# Designing a nanobody against a cyclic nucleotide-binding-like protein

The target is a cyclic nucleotide-binding-like protein from Magnetospirillum gryphiswaldense.

Target sequence: MSVPERKTFTKGSVIFKEGESGREAYLLQKGKVRIFKTVSGKRITIGIVQPGQVFGELALLDNGGRMGAAVVEEDALCLVMSKASIDHMMNEAPAGLATLVHSLLGTMRVMGDELAQSKAELEELRKN

Starting nanobody (both chains are numbered sequentially): EVQLVESGGGLVQAGGSLRLSCVASGIKVKNSSTAWYRQPPGNERDWVATIFAGFLWQADSVKGRFTVSRDNAKNTLYLQMNSLEPEDTATYYCWDTQEQIWGQGTLVTVSS

Structure prediction before any mutation:
């Protein structure tokens, strides 16, 4: 099965949804992508992807679901990083480095969940 | 200040080869997403290839003919162009995705 090396997305496109399993990650070459989680029906931004940054990689590195949804804010041009290519890179890394990366991934998922929850609670307090 | 300086352009006959260099300062190419673009006469800039963290992406039009590499000690990105065709005539630019800056460009002319 071939995977496109380059993908374009128009503003408003959903590249992936929170919780989905993932088969590829992306290097943003042009445009802007927003990462958000849904808390009590509200979209809470947990990150903004700028050109030169990778996104969607967490799902591939720990085989978990997508940490958040990725929505295009400015027409985006992305370079595709396949799961196979990322797995190959991780398998060639020194074992100590791979362990550190996995530890950081765990921390990032916890912090992302806590950030989204705290922002949602803050928004509710400000309404009242 | 981040700067990218291309060199190695010139006139070459169809079927020939040429190697372009992009010397970077103010960034380390090893840690950056760096790309080659080209602008044919009278046209917009077209993406050619990108290298990042050991990954390489190339436009279909140049696959099998162009090779991208880098020398981290010299902080230099290379574009090796083989089997050149007149359609490859363009000004070739180096681009850094994170800093969003261009080099000055180097002209490649492929004669038939």
């Amino acid at each position: 099965m071939s995977v496109p090396e380059r993908k374009t997305f128009t503003k408003g496109s959903v590249i992936f949804k929170e919780g989905e399993s993932g088969r590829e990650a992306y290097l943003l070459q042009k445009g802007k992508v927003r990462i958000f989680k849904t808390v009590s029906g509200k979209r809470i931004t947990i990150g903004i992807v700028q050109p030169g940054q990778v996104f969607g990689e967490l799902a591939l590195l720990d085989n978990g679901g997508r940490m958040g949804a990725a929505v295009v804010e400015e027409d985006a041009l992305c370079l595709v990083m396949s799961k196979a290519s990322i797995d190959h890179m991780m398998n060639e890394a020194p074992a100590g480095l791979a362990t550190l990366v996995h530890s950081l991934l765990g921390t990032m998922r916890v912090m992302g969940d806590e950030l989204a929850q705290s922002k949602a609670e803050l928004e509710e307090l400000r309404k009242n | 200040e981040v700067q990218l300086v291309e060199s190695g352009g010139g006139l070459v006959q169809a079927g020939g080869s040429l190697r372009l260099s992009c010397v970077a300062s103010g960034i380390k190419v090893k840690n950056s997403s760096t790309a080659w673009y080209r602008q044919p006469p009278g046209n917009e800039r077209d993406w050619v290839a990108t290298i990042f963290a050991g990954f390489l992406w190339q436009a279909d039009s140049v696959k099998g003919r162009f090779t991208v590499s880098r020398d981290n000690a010299k902080n230099t990105l290379y574009l090796q162009m083989n089997s050149l065709e007149p359609e490859d005539t363009a000004t070739y630019y180096c681009w850094d995705t994170q800093e969003q800056i261009w080099g000055q460009g180097t002209l490649v002319t492929v004669s038939s």

Every structure and outcome here is a model's prediction, not an experimental result.

## Variant 1

The starting binder takes S to P at position 33 (CDR1), T to G at position 50 (CDR2) and T to H at position 97 (CDR3). On the target, S33 grazes L27, T50 hydrogen-bonds to Q29 and packs against L79, and T97 rests on Q29, P51 and G52. What is the impact on binding strength?

Prediction: Binding strength decreases sharply, and the starting design remains the incumbent. No reliable pose emerges. Glycine cannot supply threonine's side-chain hydrogen bond, but any of the three substitutions could be responsible.

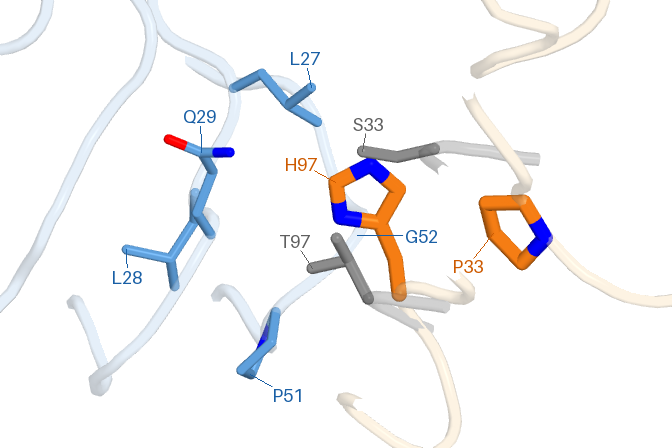
T to H at position 97 and S to P at position 33 near target L27, Q29, P51 and G52, with old side chains gray, new ones orange and target residues blue. These views use one predicted model apiece and draw its polar contacts as dashes; the text counts only contacts that most of the models share.

## Variant 2

The substitution is W to M at position 57 (CDR2). W57 lies against target E5, L27, L79, V80 and M81 and hydrogen-bonds to the V80 backbone. In which direction does affinity shift?

Prediction: Downward; affinity likely drops steeply, so the incumbent stays. The model cannot place this variant with confidence. Methionine is hydrophobic, but it probably cannot replace tryptophan's broad ring and hydrogen-bonding NH.

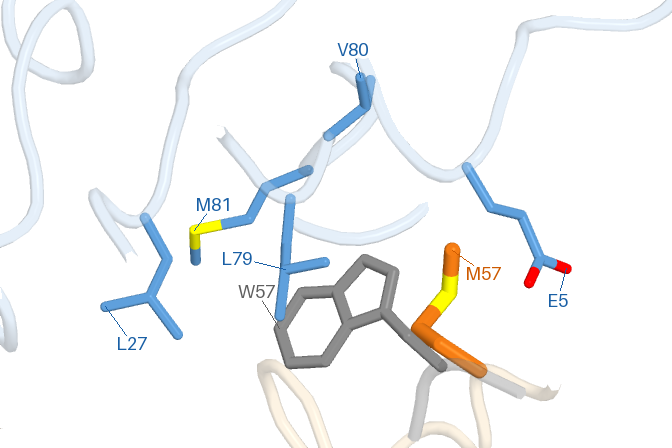
W to M at position 57, overlaid on the incumbent's pose, with target E5, L27, L79, V80 and M81.

## Variant 3

This variant carries only S to P at position 33, where serine just reaches target L27. Does it weaken or strengthen the association?

Prediction: It strengthens it, and P33 is carried forward in the new incumbent. Proline packs against target L27 and G52, although binder F52 loses target V54 and binder F55 loses target M89. The nonpolar ring plausibly suits this patch and may stiffen CDR1. Variant 1's setback therefore probably involves position 50 or 97.

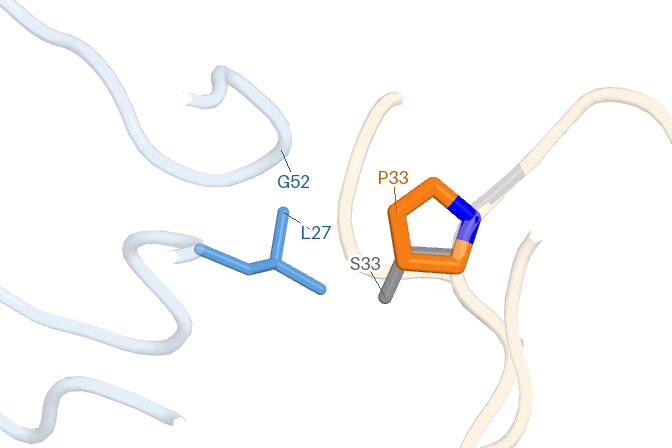
S to P at position 33, with target L27 and G52.

## Variant 4

Next is Q to R at position 98 (CDR3), where glutamine brushes target P51 and G52. How is binding strength affected?

Prediction: Binding strength is essentially unaffected, and the incumbent stays. R98 settles against target G52, and binder F55 regains target M89. These additions are apparently too modest to matter.

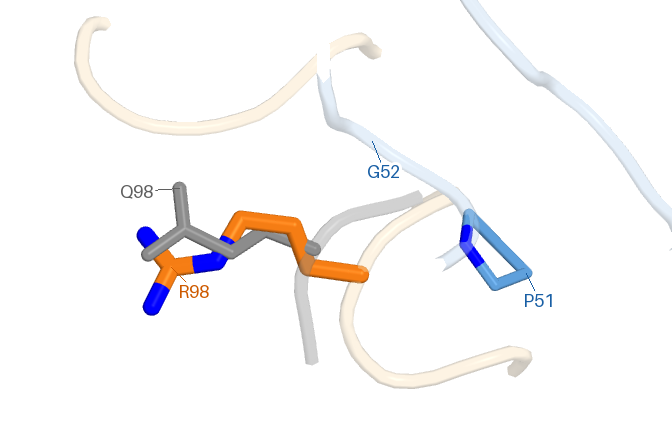
Q to R at position 98, with target P51 and G52.

## Variant 5

The substitutions are P to T at position 33, F to T at position 55 and L to I at position 56, the latter two in CDR2. On the target, P33 contacts L27 and G52, F55 covers M81, S85 and I86, and L56 skims E5. Which way does affinity move?

Prediction: Downward; affinity likely falls a long way, and the incumbent is kept. T33 retains only target L27, while T55 moves to target P4, which I56 also grazes. New contacts, including a salt bridge from binder D60 to target R6, accompany losses in CDR3. Removing the aromatic ring from the target's helix is a plausible cause, though it is not isolated here.

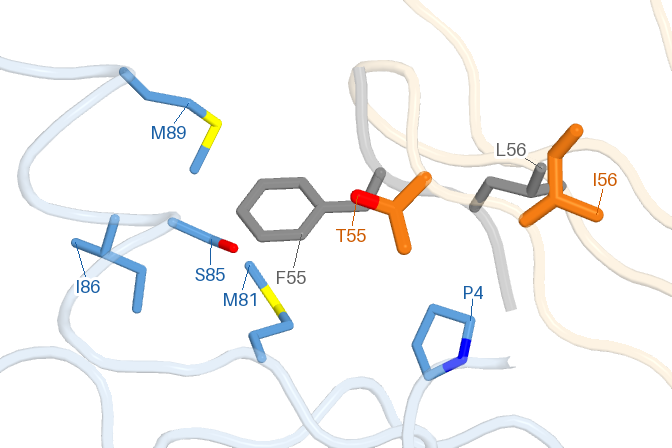
F to T at position 55 and L to I at position 56, with target P4, M81, S85, I86 and M89.

## Variant 6

Consider T to I at position 50. T50 hydrogen-bonds to target Q29 and sits against target L79. Is the association weaker or stronger?

Prediction: It is much weaker, so T50 stays. I50 touches both target residues but cannot form the hydrogen bond. Binder W47 loses target L79, while binder F55 and W95 gain target M89 and Q29, respectively. The extra packing seems a poor exchange for a small side chain with a well-placed hydroxyl.

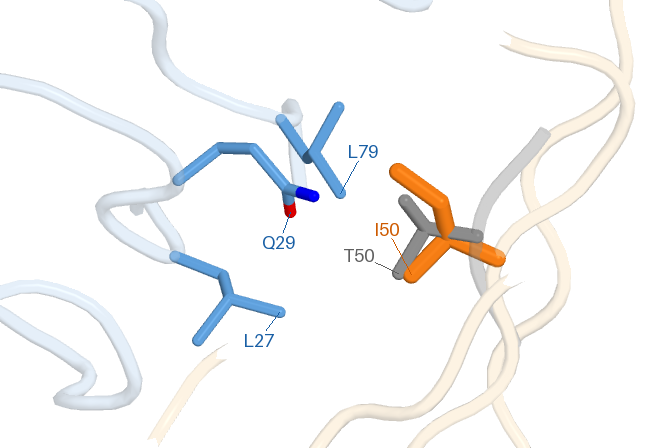
T to I at position 50, with target L27, Q29 and L79.

## Variant 7

This variant combines T to R at position 50, L to G at position 56 and T to S at position 97. In the incumbent, both threonines hydrogen-bond to target Q29. T50 also contacts target L79, T97 rests on target P51 and G52, and L56 skims target E5. What happens to binding strength?

Prediction: Binding strength decreases greatly, leaving the incumbent in place. No dependable pose is found. Arginine may be too long for threonine's site, though the other substitutions could contribute.

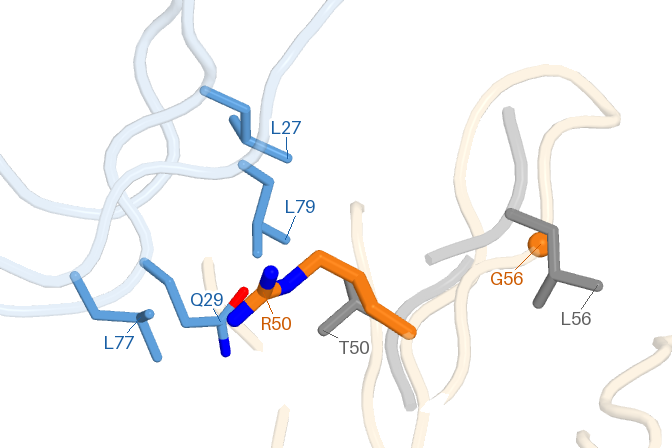
T to R at position 50 and L to G at position 56, overlaid on the incumbent's pose, with target L27, Q29, L77 and L79.

## Variant 8

The sole substitution is T to K at position 50, replacing the threonine that meets target Q29 and L79. In which direction does affinity go?

Prediction: Downward; affinity likely drops sharply, and the incumbent holds. The binding pose is uncertain. Lysine can donate hydrogen bonds, but its length and charge probably fit badly beside target L79.

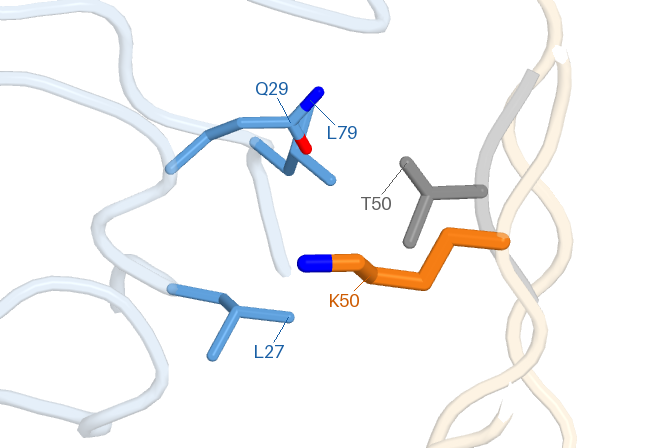
T to K at position 50, with target L27, Q29 and L79.

## Variant 9

The binder takes F to V at position 52 (CDR2), L to I at position 56 and T to V at position 97. On the target, F52 packs against L27, L56 grazes E5, and T97 hydrogen-bonds to Q29 while contacting P51 and G52. Does this weaken or strengthen the association?

Prediction: It weakens it, and the incumbent stays. V52 hardly reaches target L27, and I56 makes no lasting contact. V97 still lies against target Q29 and P51 but loses G52 and the hydrogen bond. These losses may outweigh the packing gained by binder F55 and W95, with no single substitution clearly responsible.

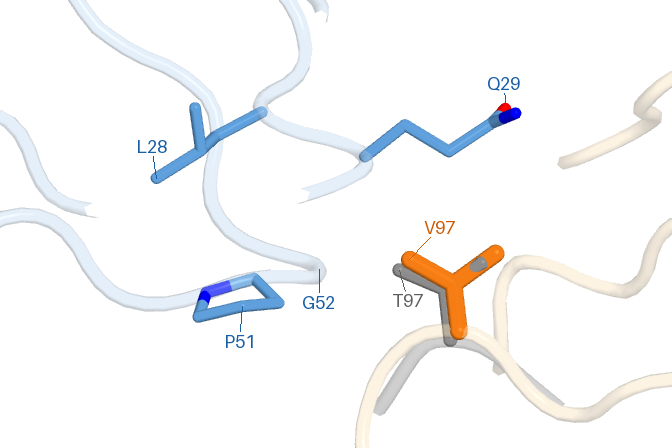
T to V at position 97, with target L28, Q29, P51 and G52.

## Variant 10

The substitutions are Q to Y at position 58 (CDR2), T to I at position 97 and Q to R at position 98. Q58 forms a backbone hydrogen bond with target E5. T97 hydrogen-bonds to target Q29 and rests on target P51 and G52, both of which Q98 brushes. What is the impact on binding strength?

Prediction: Binding strength increases, and all three pass into the new incumbent. Y58 keeps the backbone bond. I97 gives up its hydrogen bond but covers target Q29, P51 and G52, and R98 packs against G52 and hydrogen-bonds to its backbone. Binder F52 and F55 recover target V54 and M89, respectively. Since R98 alone makes little difference in variant 4, the gain probably needs at least one of the other substitutions.

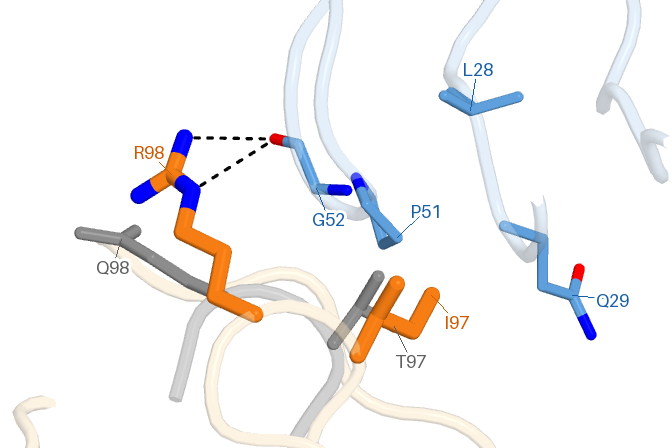
T to I at position 97 and Q to R at position 98, with target L28, Q29, P51 and G52.

## Variant 11

Here the substitutions are F to L at position 52, L to R at position 56 and R to Y at position 98. On the target, F52 contacts L27 and V54, L56 skims E5, and R98 hydrogen-bonds to the G52 backbone. Which way does affinity shift?

Prediction: Downward; affinity likely falls steeply, so none is retained. The model settles on no trustworthy pose. Reduced hydrophobic cover at position 52 or a bulky ring at position 98 could be to blame, and R56 cannot be excluded.

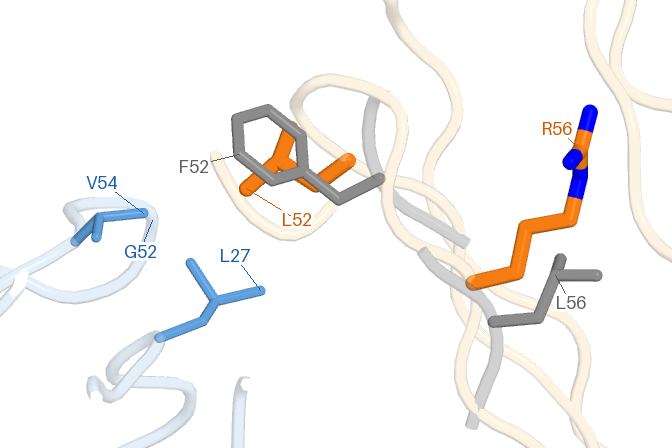
F to L at position 52 and L to R at position 56, with target L27, G52 and V54.

## Variant 12

This variant has S to A at position 32 (CDR1), A to L at position 53 (CDR2) and Q to D at position 100 (CDR3). Neither S32 nor A53 consistently touches the target, and Q100 only grazes target Q29 and P51. Is the association weakened or strengthened?

Prediction: It is strengthened, and the variant becomes the incumbent with all three substitutions. None of the new residues makes a lasting target contact, although binder W95 gains packing against target K30. An indirect effect on loop shape is possible, but the contacts do not clearly explain the gain.

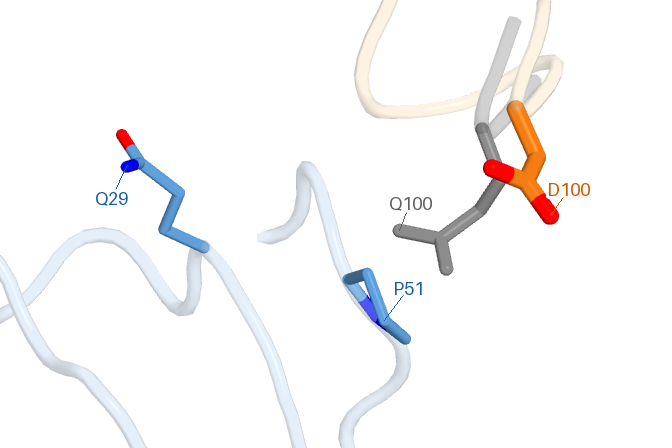
Q to D at position 100, with target Q29 and P51.

## Variant 13

The substitution is F to E at position 55. F55 covers target M81 and the helix residues S85, I86 and M89. How does binding strength respond?

Prediction: Binding strength decreases, and F55 stays. E55 hydrogen-bonds to target S85 and lies against it, but loses M81, I86 and M89. A polar bond apparently cannot repay the loss of this hydrophobic packing.

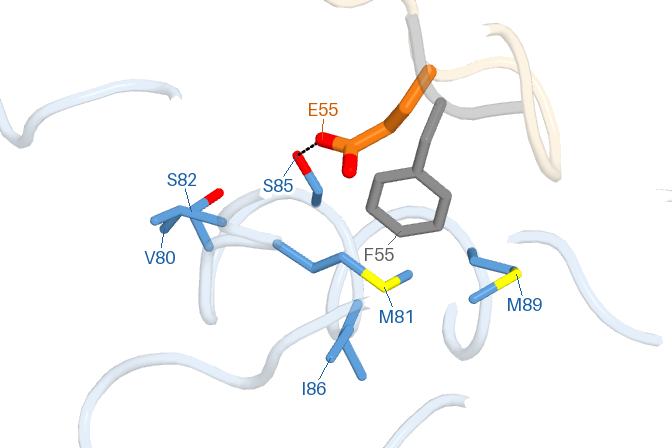
F to E at position 55, with target M81, S85, I86 and M89.

## Variant 14

Consider R to W at position 98. R98 packs against target G52 and hydrogen-bonds to its backbone. In which direction does affinity move?

Prediction: Downward; affinity likely drops a great deal, and the incumbent remains. W98 preserves both interactions, while binder W95 loses target K30. The rigid ring may disturb CDR3 in a way that flexible glutamine and arginine do not, but the contacts hardly account for so large a fall.

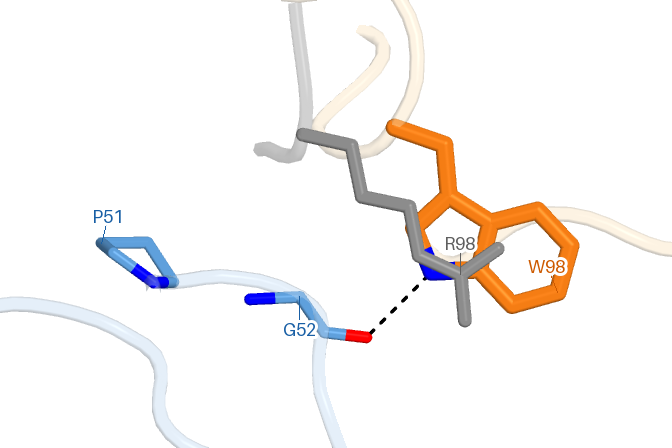
R to W at position 98, with target P51 and G52.

## Variant 15

The binder takes T to I at position 50, F to A at position 52 and R to K at position 98. On the target, T50 hydrogen-bonds to Q29 and contacts L79, F52 covers L27 and V54, and R98 bonds to the G52 backbone. Does the association weaken or strengthen?

Prediction: It weakens greatly, and the incumbent is unchanged. I50 keeps only target L79, A52 scarcely reaches target L27, and K98 merely brushes target P51 and G52. Binder P33 and W57 lose target L27, and binder W47 loses target L79, suggesting a generally looser fit. I50 is costly alone in variant 6, so the share of the other substitutions is unclear.

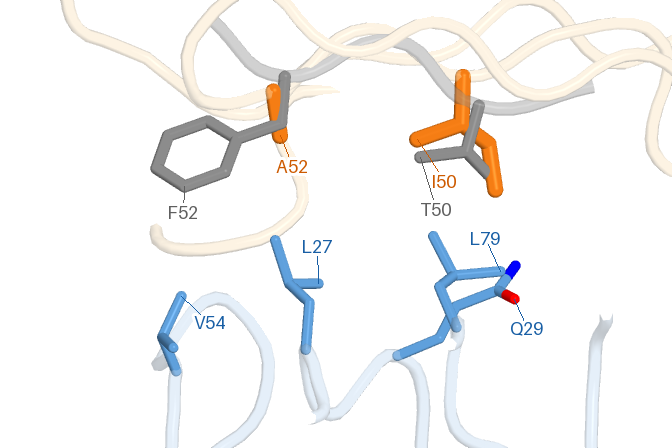
T to I at position 50 and F to A at position 52, with target L27, Q29, V54 and L79.

## Variant 16

The substitutions are T to A at position 50, Y to K at position 58 and R to F at position 98. T50 hydrogen-bonds to target Q29, Y58 makes a backbone bond with target E5, and R98 bonds to the backbone of target G52. What is the effect on binding strength?

Prediction: Binding strength decreases sharply, and the incumbent stands. No convincing pose emerges. Alanine and phenylalanine both lack side-chain hydrogen-bonding groups, which may matter, but their effects cannot be separated from that of K58.

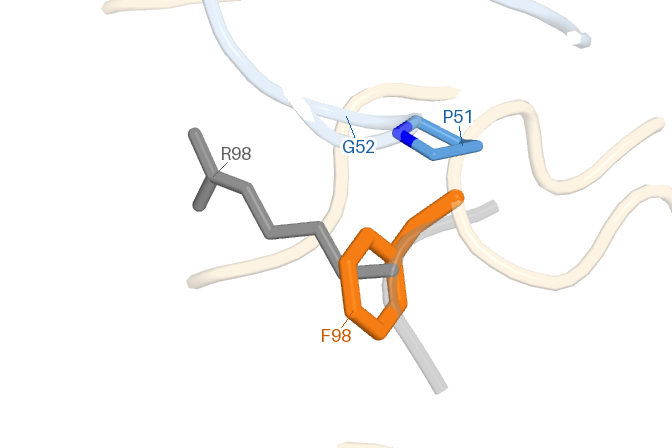
R to F at position 98, with target P51 and G52.

## What this target wants from a binder

Variant 12 is the best design overall, with a confidently modelled interface and predicted binding far stronger than at the start. It carries A32, P33, L53, Y58, I97, R98 and D100.

Final sequence: EVQLVESGGGLVQAGGSLRLSCVASGIKVKNAPTAWYRQPPGNERDWVATIFLGFLWYADSVKGRFTVSRDNAKNTLYLQMNSLEPEDTATYYCWDIREDIWGQGTLVTVSS

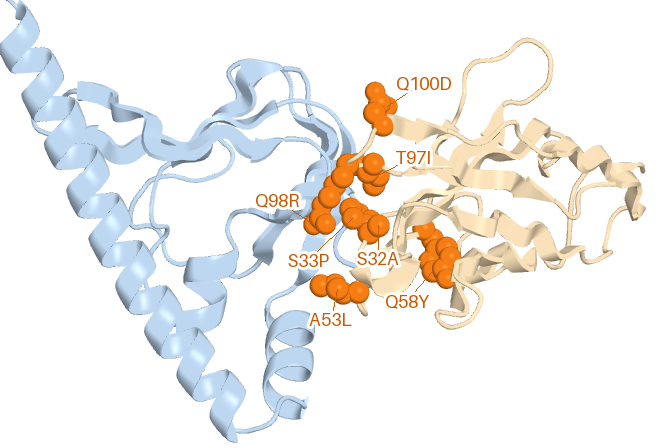
The whole final complex, with the target pale blue, the binder pale orange and side chains that differ from the start as orange spheres.

The predictions favor aromatic residues in CDR2 over the target's hydrophobic surface. Binder W57 spans target L27, L79 and M81 and hydrogen-bonds to the V80 backbone, and binder F55 reaches the target's helix at S85, I86 and M89. Binder F52 covers target L27 and V54, though its replacements appear only in combinations. Nearby, position 50 favors a small, hydroxyl-bearing threonine facing target Q29.

Around target G52, the predictions favor proline at binder position 33 and, together with Y58, isoleucine at 97 and arginine at 98. Binder Y37 and W95 engage target Q29 and K30, W47 rests on target R6 and L79, and K63 forms a salt bridge with target E5, but none of these four is varied.

The predictions argue against larger or charged side chains at position 50, smaller or polar replacements for the CDR2 aromatics, and tryptophan at position 98.